Antibody Fv variants against the ENTH domain of mouse Tepsin

Target, the ENTH domain of AP-4 complex accessory subunit Tepsin: RDRLSFLHRLPILLKGTSDDSIPCPGYLFEEIAKISHESLGSSQCLLEYLLNRLDSSSGHVKLKVLKILLYLCGHGSSSFLLILRRNSALIQEATAFSGPPDPLHGNSLYQKVRAAAQDLGSTLFSDAVPQPPS

Starting Fv: VH: QVQLVQSGAEVKKPGSSVKVSCKASGGTFTDYDLSWVRQAPGQGLEYLGWINPYDGTAKYNEKFKGRVTITADKSTSTAYMELSSLRSEDTAVYYCARDEEDSIGGGSLEYWGQGTMVTVSS VL: DVVMTQSPLSLPVTLGQPASISCRSSQSVLLSPRINLLYWFQQRPGQSPRRLIYKASNRDSGVPDRFSGSGSGTDFTLKISRVEAEDVGVYYCMQAFRSPPTFGQGTKLEIK

This is the structural model for those sequences.
Amino acid sequence: RDRLSFLHRLPILLKGTSDDSIPCPGYLFEEIAKISHESLGSSQCLLEYLLNRLDSSSGHVKLKVLKILLYLCGHGSSSFLLILRRNSALIQEATAFSGPPDPLHGNSLYQKVRAAAQDLGSTLFSDAVPQPPS
Amino acid sequence: QVQLVQSGAEVKKPGSSVKVSCKASGGTFTDYDLSWVRQAPGQGLEYLGWINPYDGTAKYNEKFKGRVTITADKSTSTAYMELSSLRSEDTAVYYCARDEEDSIGGGSLEYWGQGTMVTVSS
Amino acid sequence: DVVMTQSPLSLPVTLGQPASISCRSSQSVLLSPRINLLYWFQQRPGQSPRRLIYKASNRDSGVPDRFSGSGSGTDFTLKISRVEAEDVGVYYCMQAFRSPPTFGQGTKLEIK
């Protein structure tokens, strides 16, 4: 039920994590956060999707996913945050994200991805972890 | 160079409606959220709502629910804000504003239009 | 709604002297340890607002480096290190952490 219900939201998730420089629309952050509040099963499906997209070789996709995860730290359910904390490996990999200099932008996209991943890591695993109101 | 150009000043009677336009240039109209903010004379700023111009999804400040409608026309790169059942306290300058690409969650209001004065008087 | 409270509401300053404006939010606007969804705007007389500072401490392009933002959570400060004549206007803080975005009352900066 939760997996089937989640599949109906894939279009908004695909739009919010597209492989381009176009930012995730503001209203999609809110809609994605609502998924985390529906049930534990919906939170598990959402995290599975986002971590799979974070494993992408695309810096654009990685950056968008990291921004969504940062938003969810302040707006997502407590259940989502608990399962996100247990799944830190891909976040730690993103702190070292690199590649050849882009001819147009140099290392700017890699630097943005690493910075977002470092900030997410410090949010999830530091003593001063923010808590969303429930 | 992003520019937001708004329609001209309006004088309206109480109970009527006003529709203000905001034409965007210097970027891709459908890629960024566009917001509406108002300012009564000598007063502060008050958020009305926003729209994603690509899919037409709009969100509103609950204070104005039922009276404000925000729309966008992709073919002309123009957003509209319509306020109905006008009262004297709706006299204000109405601004459109657009987010930047590095937003998390929207509402960052990087670029602003010149403003449109709407005066509601009998 | 998140209430944003600015202090002072009127700020007369001598040219060349520093100015400081406080903004307090009724709830935390902290998204992560380094990200506060808090923004500062300048409105010169007769003009539209202009964003000066995004995410509490980052200057927008073209904003002079005499402007700086600081703070976290619920308490924020905009500082001008040396006030110039062109800085006259009203300054607003705004939060974008919770919908709807909300503004402070404004601080009117004047040259005395």

The site spans several target helices and a loop. The heavy chain covers target Ile22 to Tyr27 and forms salt bridges with target Lys15, Glu31 and Lys67. The light chain meets two helical stretches of the target, Leu70 to His75 and Asp119 to Thr123. Numbering runs sequentially along each chain and follows no antibody scheme. All structures and outcomes here are computed predictions, and none has been measured.

Trial 1. Heavy-chain Asp33Tyr ranks far worse than the starting design. In CDR-H1, the aspartate hydrogen-bonds to the backbone of target Gly26, whereas the tyrosine variant has no reliable placement on the target. A short carboxylate suits a close approach to backbone, and a bulky ring probably cannot take its place.

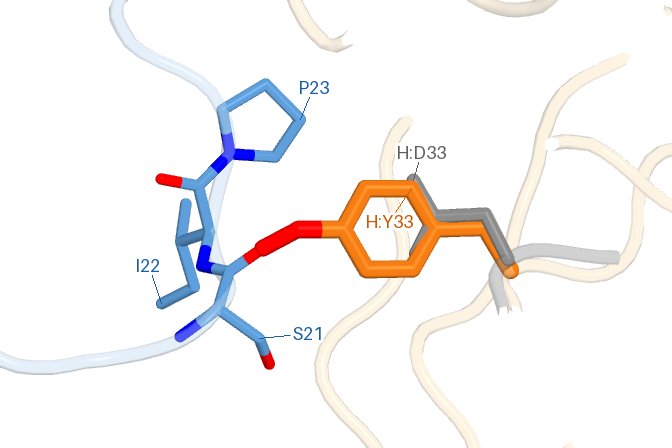
Heavy-chain Asp33Tyr near target Ser21, Ile22 and Pro23, with the old binder laid onto the new pose, the old side chain gray, the new one orange and target residues blue. Only one of the repeated predictions is pictured each time, with dashes for its possible hydrogen bonds; the discussion ignores those that don't recur across predictions.

Trial 2. Heavy-chain Asp33Phe + Asn52Tyr gives much lower predicted affinity. Originally, Asp33 bonds to the target Gly26 backbone and Asn52 rests against target Pro25 and Tyr27. With both made aromatic, the complex is too uncertain to assign contacts. Losing the aspartate could be enough, given trial 1, so the effect of Tyr52 is unknown.

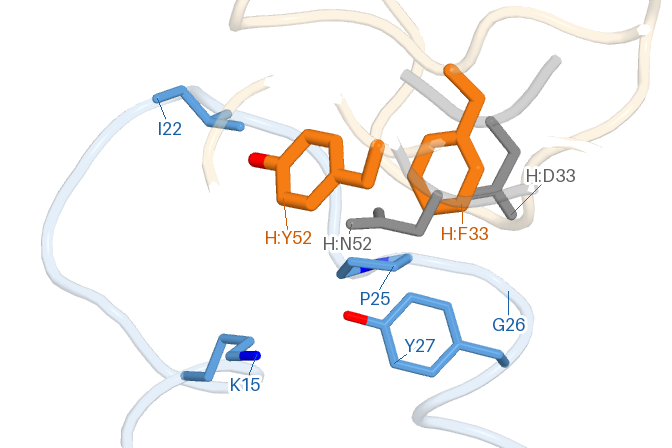
Heavy-chain Asp33Phe + Asn52Tyr with target Lys15, Ile22, Pro25, Gly26 and Tyr27.

Trial 3. Heavy-chain Thr57Tyr leaves the ranking about the same. Either side chain at this CDR-H2 position lies against target Tyr27. Elsewhere, the light chain gains hydrogen bonds to target Asp119 and Pro133, while heavy-chain Lys59 loses its salt bridge to target Glu31. The larger ring appears to fit without net benefit, and the start remains the running best.

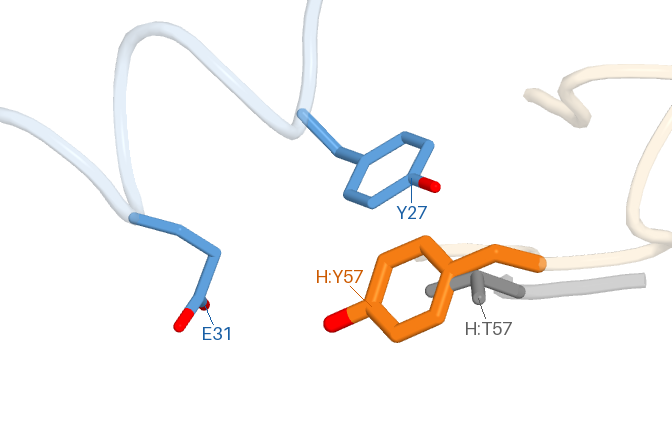
Heavy-chain Thr57Tyr beside target Tyr27 and Glu31.

Trial 4. Heavy-chain Pro53Ala + light-chain Val29Leu ranks level with the running best. Neither position, in CDR-H2 and CDR-L1 respectively, touches the target consistently before or after. Other contacts shift, with light-chain Ile35 reaching target Leu70 and heavy-chain Tyr54 leaving target Lys15, but these indirect changes bring no advantage. Neither mutation is kept.

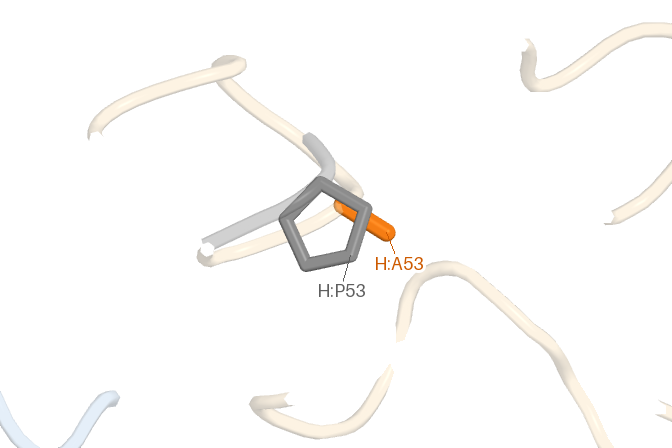
Heavy-chain Pro53Ala, with no target residue near enough to draw.

Trial 5. Light-chain Pro33Ala ranks better. The CDR-L1 proline sits against target Ser122 and Thr123. Alanine keeps that packing and adds hydrogen bonds from its own backbone to target Asp119 and Thr123, while light-chain Arg34 trades its salt bridge with target Asp119 for a backbone hydrogen bond. Proline lacks an amide hydrogen and restricts the chain, so replacing it plausibly helps the loop offer its backbone to this polar helix face. This variant becomes the running best.

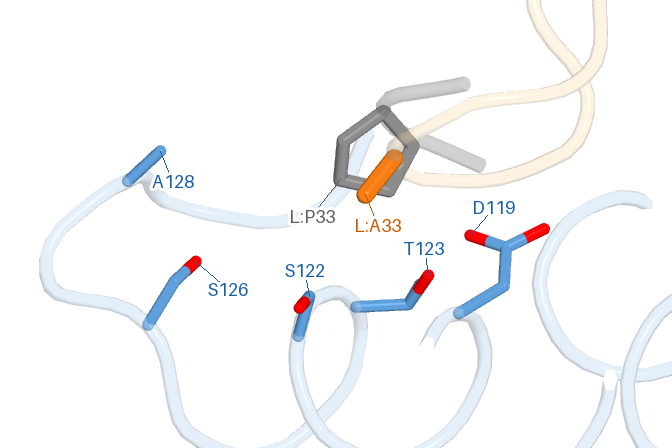
Light-chain Pro33Ala with target Asp119, Ser122, Thr123, Ser126 and Ala128.

Trial 6. With light-chain Ser32Gln, predicted affinity is essentially unchanged. Serine hydrogen-bonds to target Asp119 and touches Thr123. The longer glutamine reaches target Leu70 and Cys73 and bonds to target Thr123 and the backbone of Asp119 and Leu120. However, light-chain Ala33 loses its bond to target Asp119 and its contact with Ser122, which may cancel the gains. Serine stays.

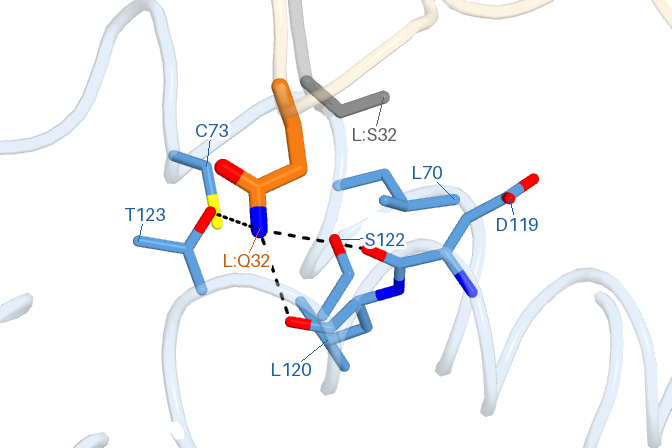
Light-chain Ser32Gln among target Leu70, Cys73, Asp119, Leu120, Ser122 and Thr123.

Trial 7. Heavy-chain Lys59His makes no clear difference to the ranking. In the running best, this CDR-H2 lysine pairs with target Glu30 but also lies near the positive charge of target Lys34. Histidine only grazes target Glu30. Giving up an attraction and a repulsion together may be an even trade, although heavy-chain Glu101 also gains polar contacts with target Lys67 and Lys112. Lysine is retained.

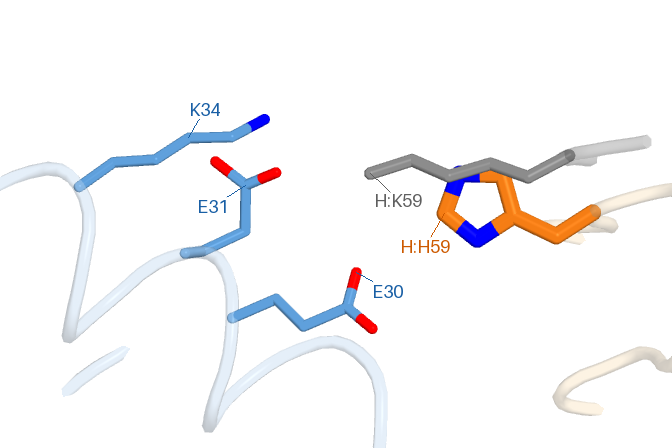
Heavy-chain Lys59His near target Glu30, Glu31 and Lys34.

Trial 8. Heavy-chain Asp33Val sharply lowers predicted affinity. The aspartate in the running best bonds to the backbone of target Gly26 and Tyr27, and with valine no dependable binding arrangement emerges. Valine is compact but its side chain cannot hydrogen-bond, which suggests that the position needs polar chemistry and that bulk alone does not explain trials 1 and 2.

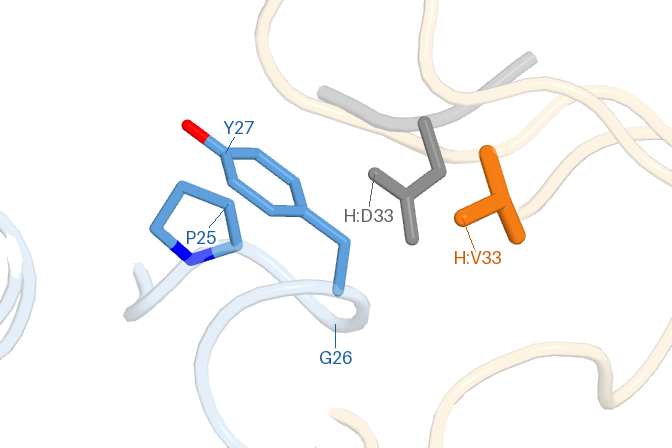
Heavy-chain Asp33Val beside target Pro25, Gly26 and Tyr27.

Trial 9. Heavy-chain Ser108Gly + light-chain Ala33Pro ranks about even with the running best. Position 108, in CDR-H3, makes no lasting target contact in either form. The restored proline still touches target Ser122 and Thr123 but forfeits alanine's backbone bonds, while light-chain Arg34 regains its salt bridge to target Asp119 and bonds to the target Ala115 backbone. Trial 5 would suggest a loss, so either the glycine compensates or alanine's advantage depends on context. The pair is not kept.

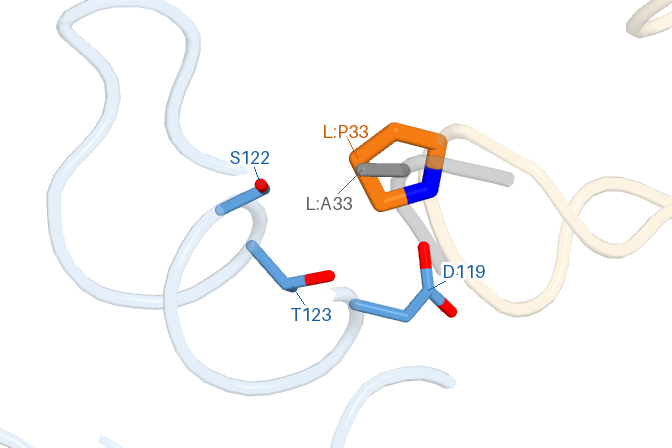
Light-chain Ala33Pro with target Asp119, Ser122 and Thr123.

Trial 10. Heavy-chain Asn52Arg ranks far worse. The CDR-H2 asparagine both touches and hydrogen-bonds to target Tyr27. Arginine keeps the packing and adds a salt bridge to target Glu31, but the hydrogen bond disappears. Heavy-chain Trp50 also leaves target Tyr27, and light-chain Ser32 loses its bond to target Asp119. The long, charged side chain probably disturbs the fit by more than a salt bridge can repay.

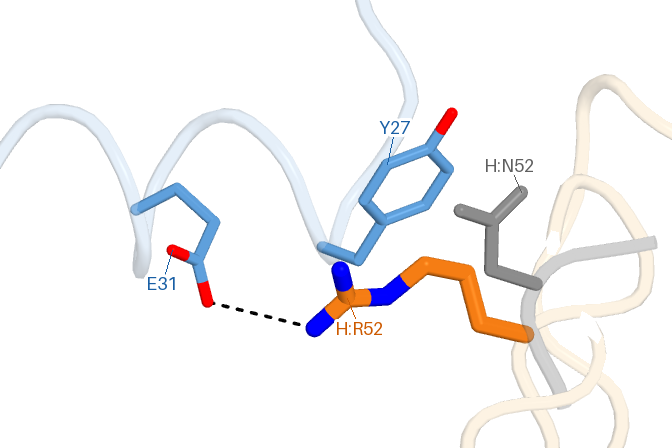
Heavy-chain Asn52Arg with target Tyr27 and Glu31.

Trial 11. Predicted affinity is far lower for heavy-chain Tyr32Leu + Asp33Leu. Beforehand, Tyr32 lies against target Pro23 and Asp33 bonds to the target backbone at Gly26 and Tyr27. The double mutant cannot be placed with confidence. Leucine resembles aspartate in shape but is nonpolar, which again fits a need for those bonds, though the cost of losing the tyrosine cannot be separated out.

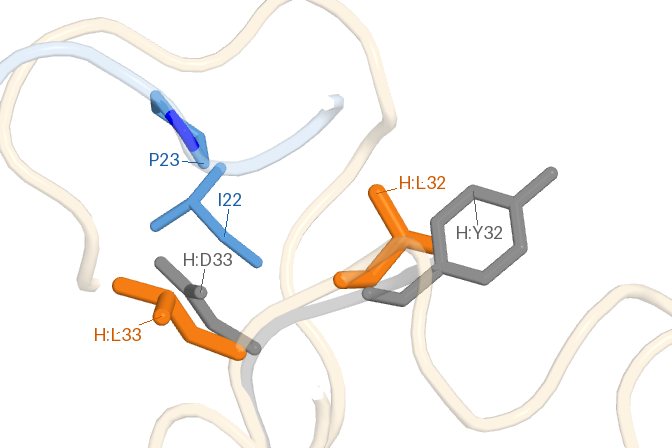
Heavy-chain Tyr32Leu + Asp33Leu near target Ile22 and Pro23, with the old binder laid onto the new pose.

Trial 12. Heavy-chain Glu101Leu + light-chain Ala33Gln ranks far below the running best. In CDR-H3, leucine touches target Pro23 just as glutamate does. The glutamine retains alanine's packing and backbone bond to target Thr123 and adds a bond to target Ser126. However, light-chain residues 32 to 34 all lose their hydrogen bonds to target Asp119, with an Arg34 salt bridge forming instead. That loss may be responsible, as may removing a negative charge near target Lys67 and Lys112. Neither mutation is tested alone.

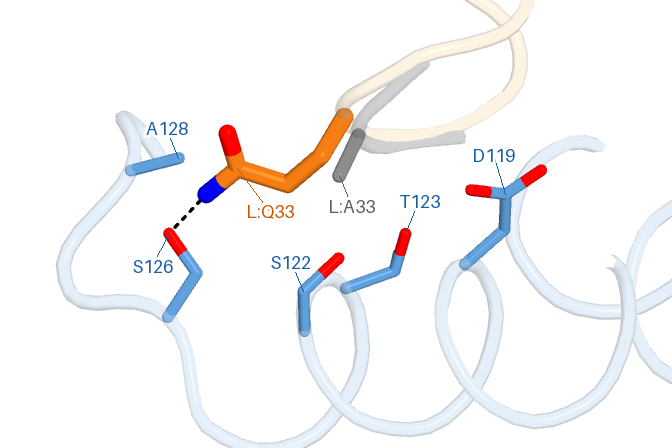
Light-chain Ala33Gln with target Asp119, Ser122, Thr123, Ser126 and Ala128.

Trial 13. Heavy-chain Gly106Ala gives higher predicted affinity. This CDR-H3 position only brushes target Gly26 with either residue, so direct contact does not explain the gain. Heavy-chain Trp50 now meets target Gly26, and heavy-chain Ile104 reaches target Leu70. Alanine allows fewer backbone conformations than glycine and may steady the loop in a shape that helps these residues pack. The mutation joins light-chain Pro33Ala in the running best.

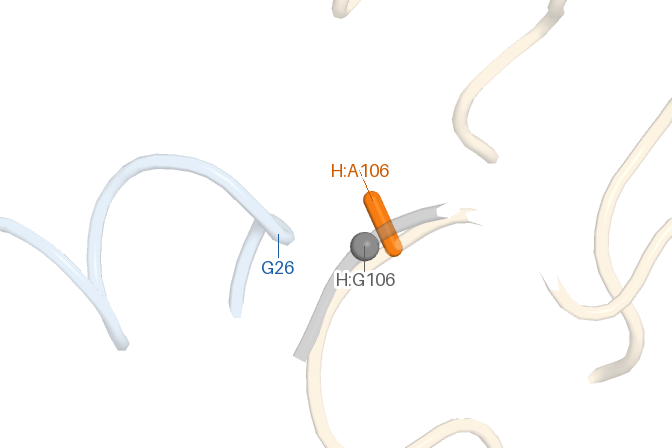
Heavy-chain Gly106Ala beside target Gly26.

Trial 14. Heavy-chain Asn52Val ranks worse. Both residues lie against target Pro25 and Tyr27, so their own contacts offer little explanation. Heavy-chain Trp50 shifts from target Gly26 to Glu30, and light-chain Ser32 comes away from target Thr123. Taken with the arginine result, this suggests that a small, neutral, polar side chain suits the position better than a branched hydrophobic or long charged one.

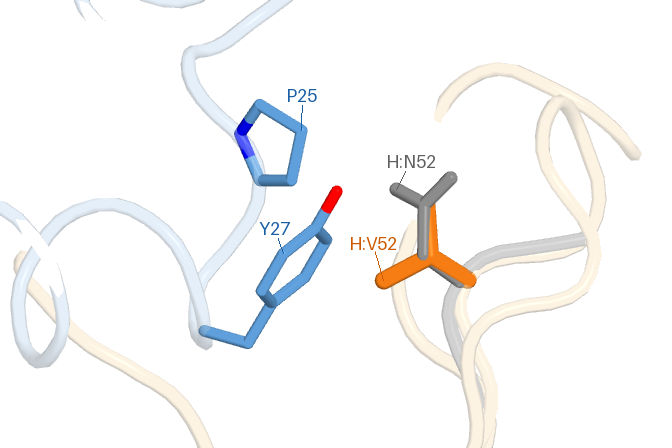
Heavy-chain Asn52Val with target Pro25 and Tyr27.

Trial 15. Light-chain Arg34Leu leaves predicted affinity about where it is. Arginine touches target Gln118 and Asp119 and bonds to the latter through its own backbone. Leucine drops the Gln118 contact but preserves both interactions with target Asp119. The backbone therefore seems to matter more here than the positive charge. The running best keeps arginine.

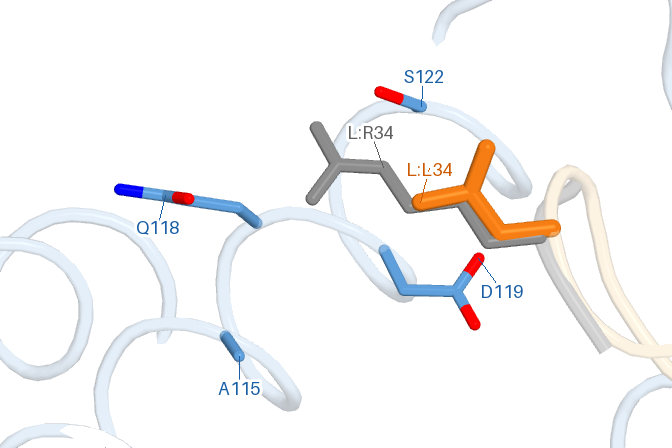
Light-chain Arg34Leu with target Ala115, Gln118, Asp119 and Ser122.

Trial 16. Heavy-chain Thr57Val + light-chain Leu30Arg ranks slightly better. Valine replaces threonine's hydroxyl with a methyl and stays against target Tyr27, whose ring may suit the less polar surface. In CDR-L1, leucine's contact with target Pro130 gives way to a glancing one between arginine and target Ala128. Heavy-chain Trp50 also moves from target Gly26 to Glu30. The small gain cannot be assigned to either mutation, and both are carried forward.

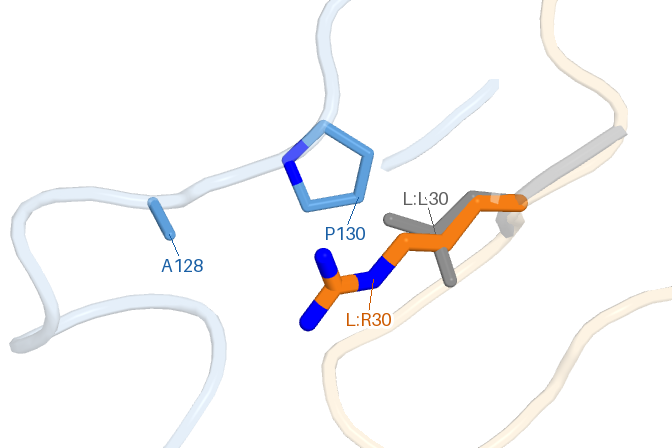
Light-chain Leu30Arg near target Ala128 and Pro130.

Trial 17. Light-chain Phe97Thr ranks on a par with the running best. The CDR-L3 phenylalanine covers target Gly74 and His75, and its backbone hydrogen-bonds to that histidine. Threonine keeps the bond without the packing, and heavy-chain Asp55 loses its salt bridge to target Lys15. The ring appears to add little, but the mutation offers no gain and is not kept.

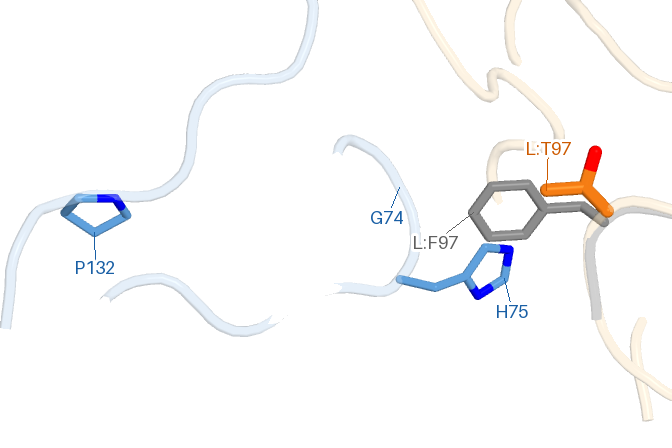
Light-chain Phe97Thr with target Gly74, His75 and Pro132.

The overall best is the design from trial 16, carrying heavy-chain Thr57Val + Gly106Ala and light-chain Leu30Arg + Pro33Ala. It ranks far better than the start, and its interface is predicted with confidence.

Final Fv: VH: QVQLVQSGAEVKKPGSSVKVSCKASGGTFTDYDLSWVRQAPGQGLEYLGWINPYDGVAKYNEKFKGRVTITADKSTSTAYMELSSLRSEDTAVYYCARDEEDSIGAGSLEYWGQGTMVTVSS VL: DVVMTQSPLSLPVTLGQPASISCRSSQSVRLSARINLLYWFQQRPGQSPRRLIYKASNRDSGVPDRFSGSGSGTDFTLKISRVEAEDVGVYYCMQAFRSPPTFGQGTKLEIK

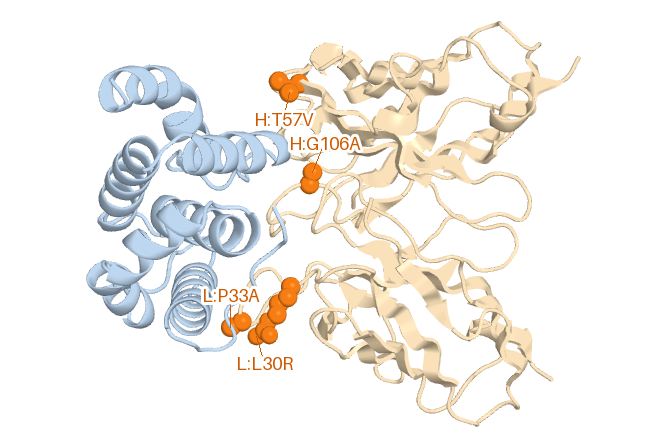
The whole final complex, with the target pale blue, the binder pale orange and side chains that differ from the start as orange spheres.

Against target Pro25 to Tyr27, the predictions favor short polar side chains: aspartate at heavy-chain 33 to bond to the target backbone, and asparagine at heavy-chain 52. At target Asp119 and Thr123, they favor a light-chain loop that offers backbone hydrogen bonds, with alanine at position 33, although proline ranks level when paired with heavy-chain Ser108Gly. In CDR-H3 they prefer alanine to glycine at heavy-chain 106. The modelled interface also rests on hydrophobic heavy-chain Ile104 and light-chain Leu31 over target Leu70 and Tyr71, and on acidic heavy-chain Asp55 and Asp102 facing target lysines, though no trial varies these.

Heavy-chain 57 and 59 and light-chain 32, 34 and 97 tolerate the replacements tried. The predictions argue against aromatic or aliphatic residues at heavy-chain 33, arginine or valine at heavy-chain 52, and the combination of heavy-chain Glu101Leu + light-chain Ala33Gln. On this target they tend to favor compact residues that preserve the close fit over longer ones that reach for extra contacts.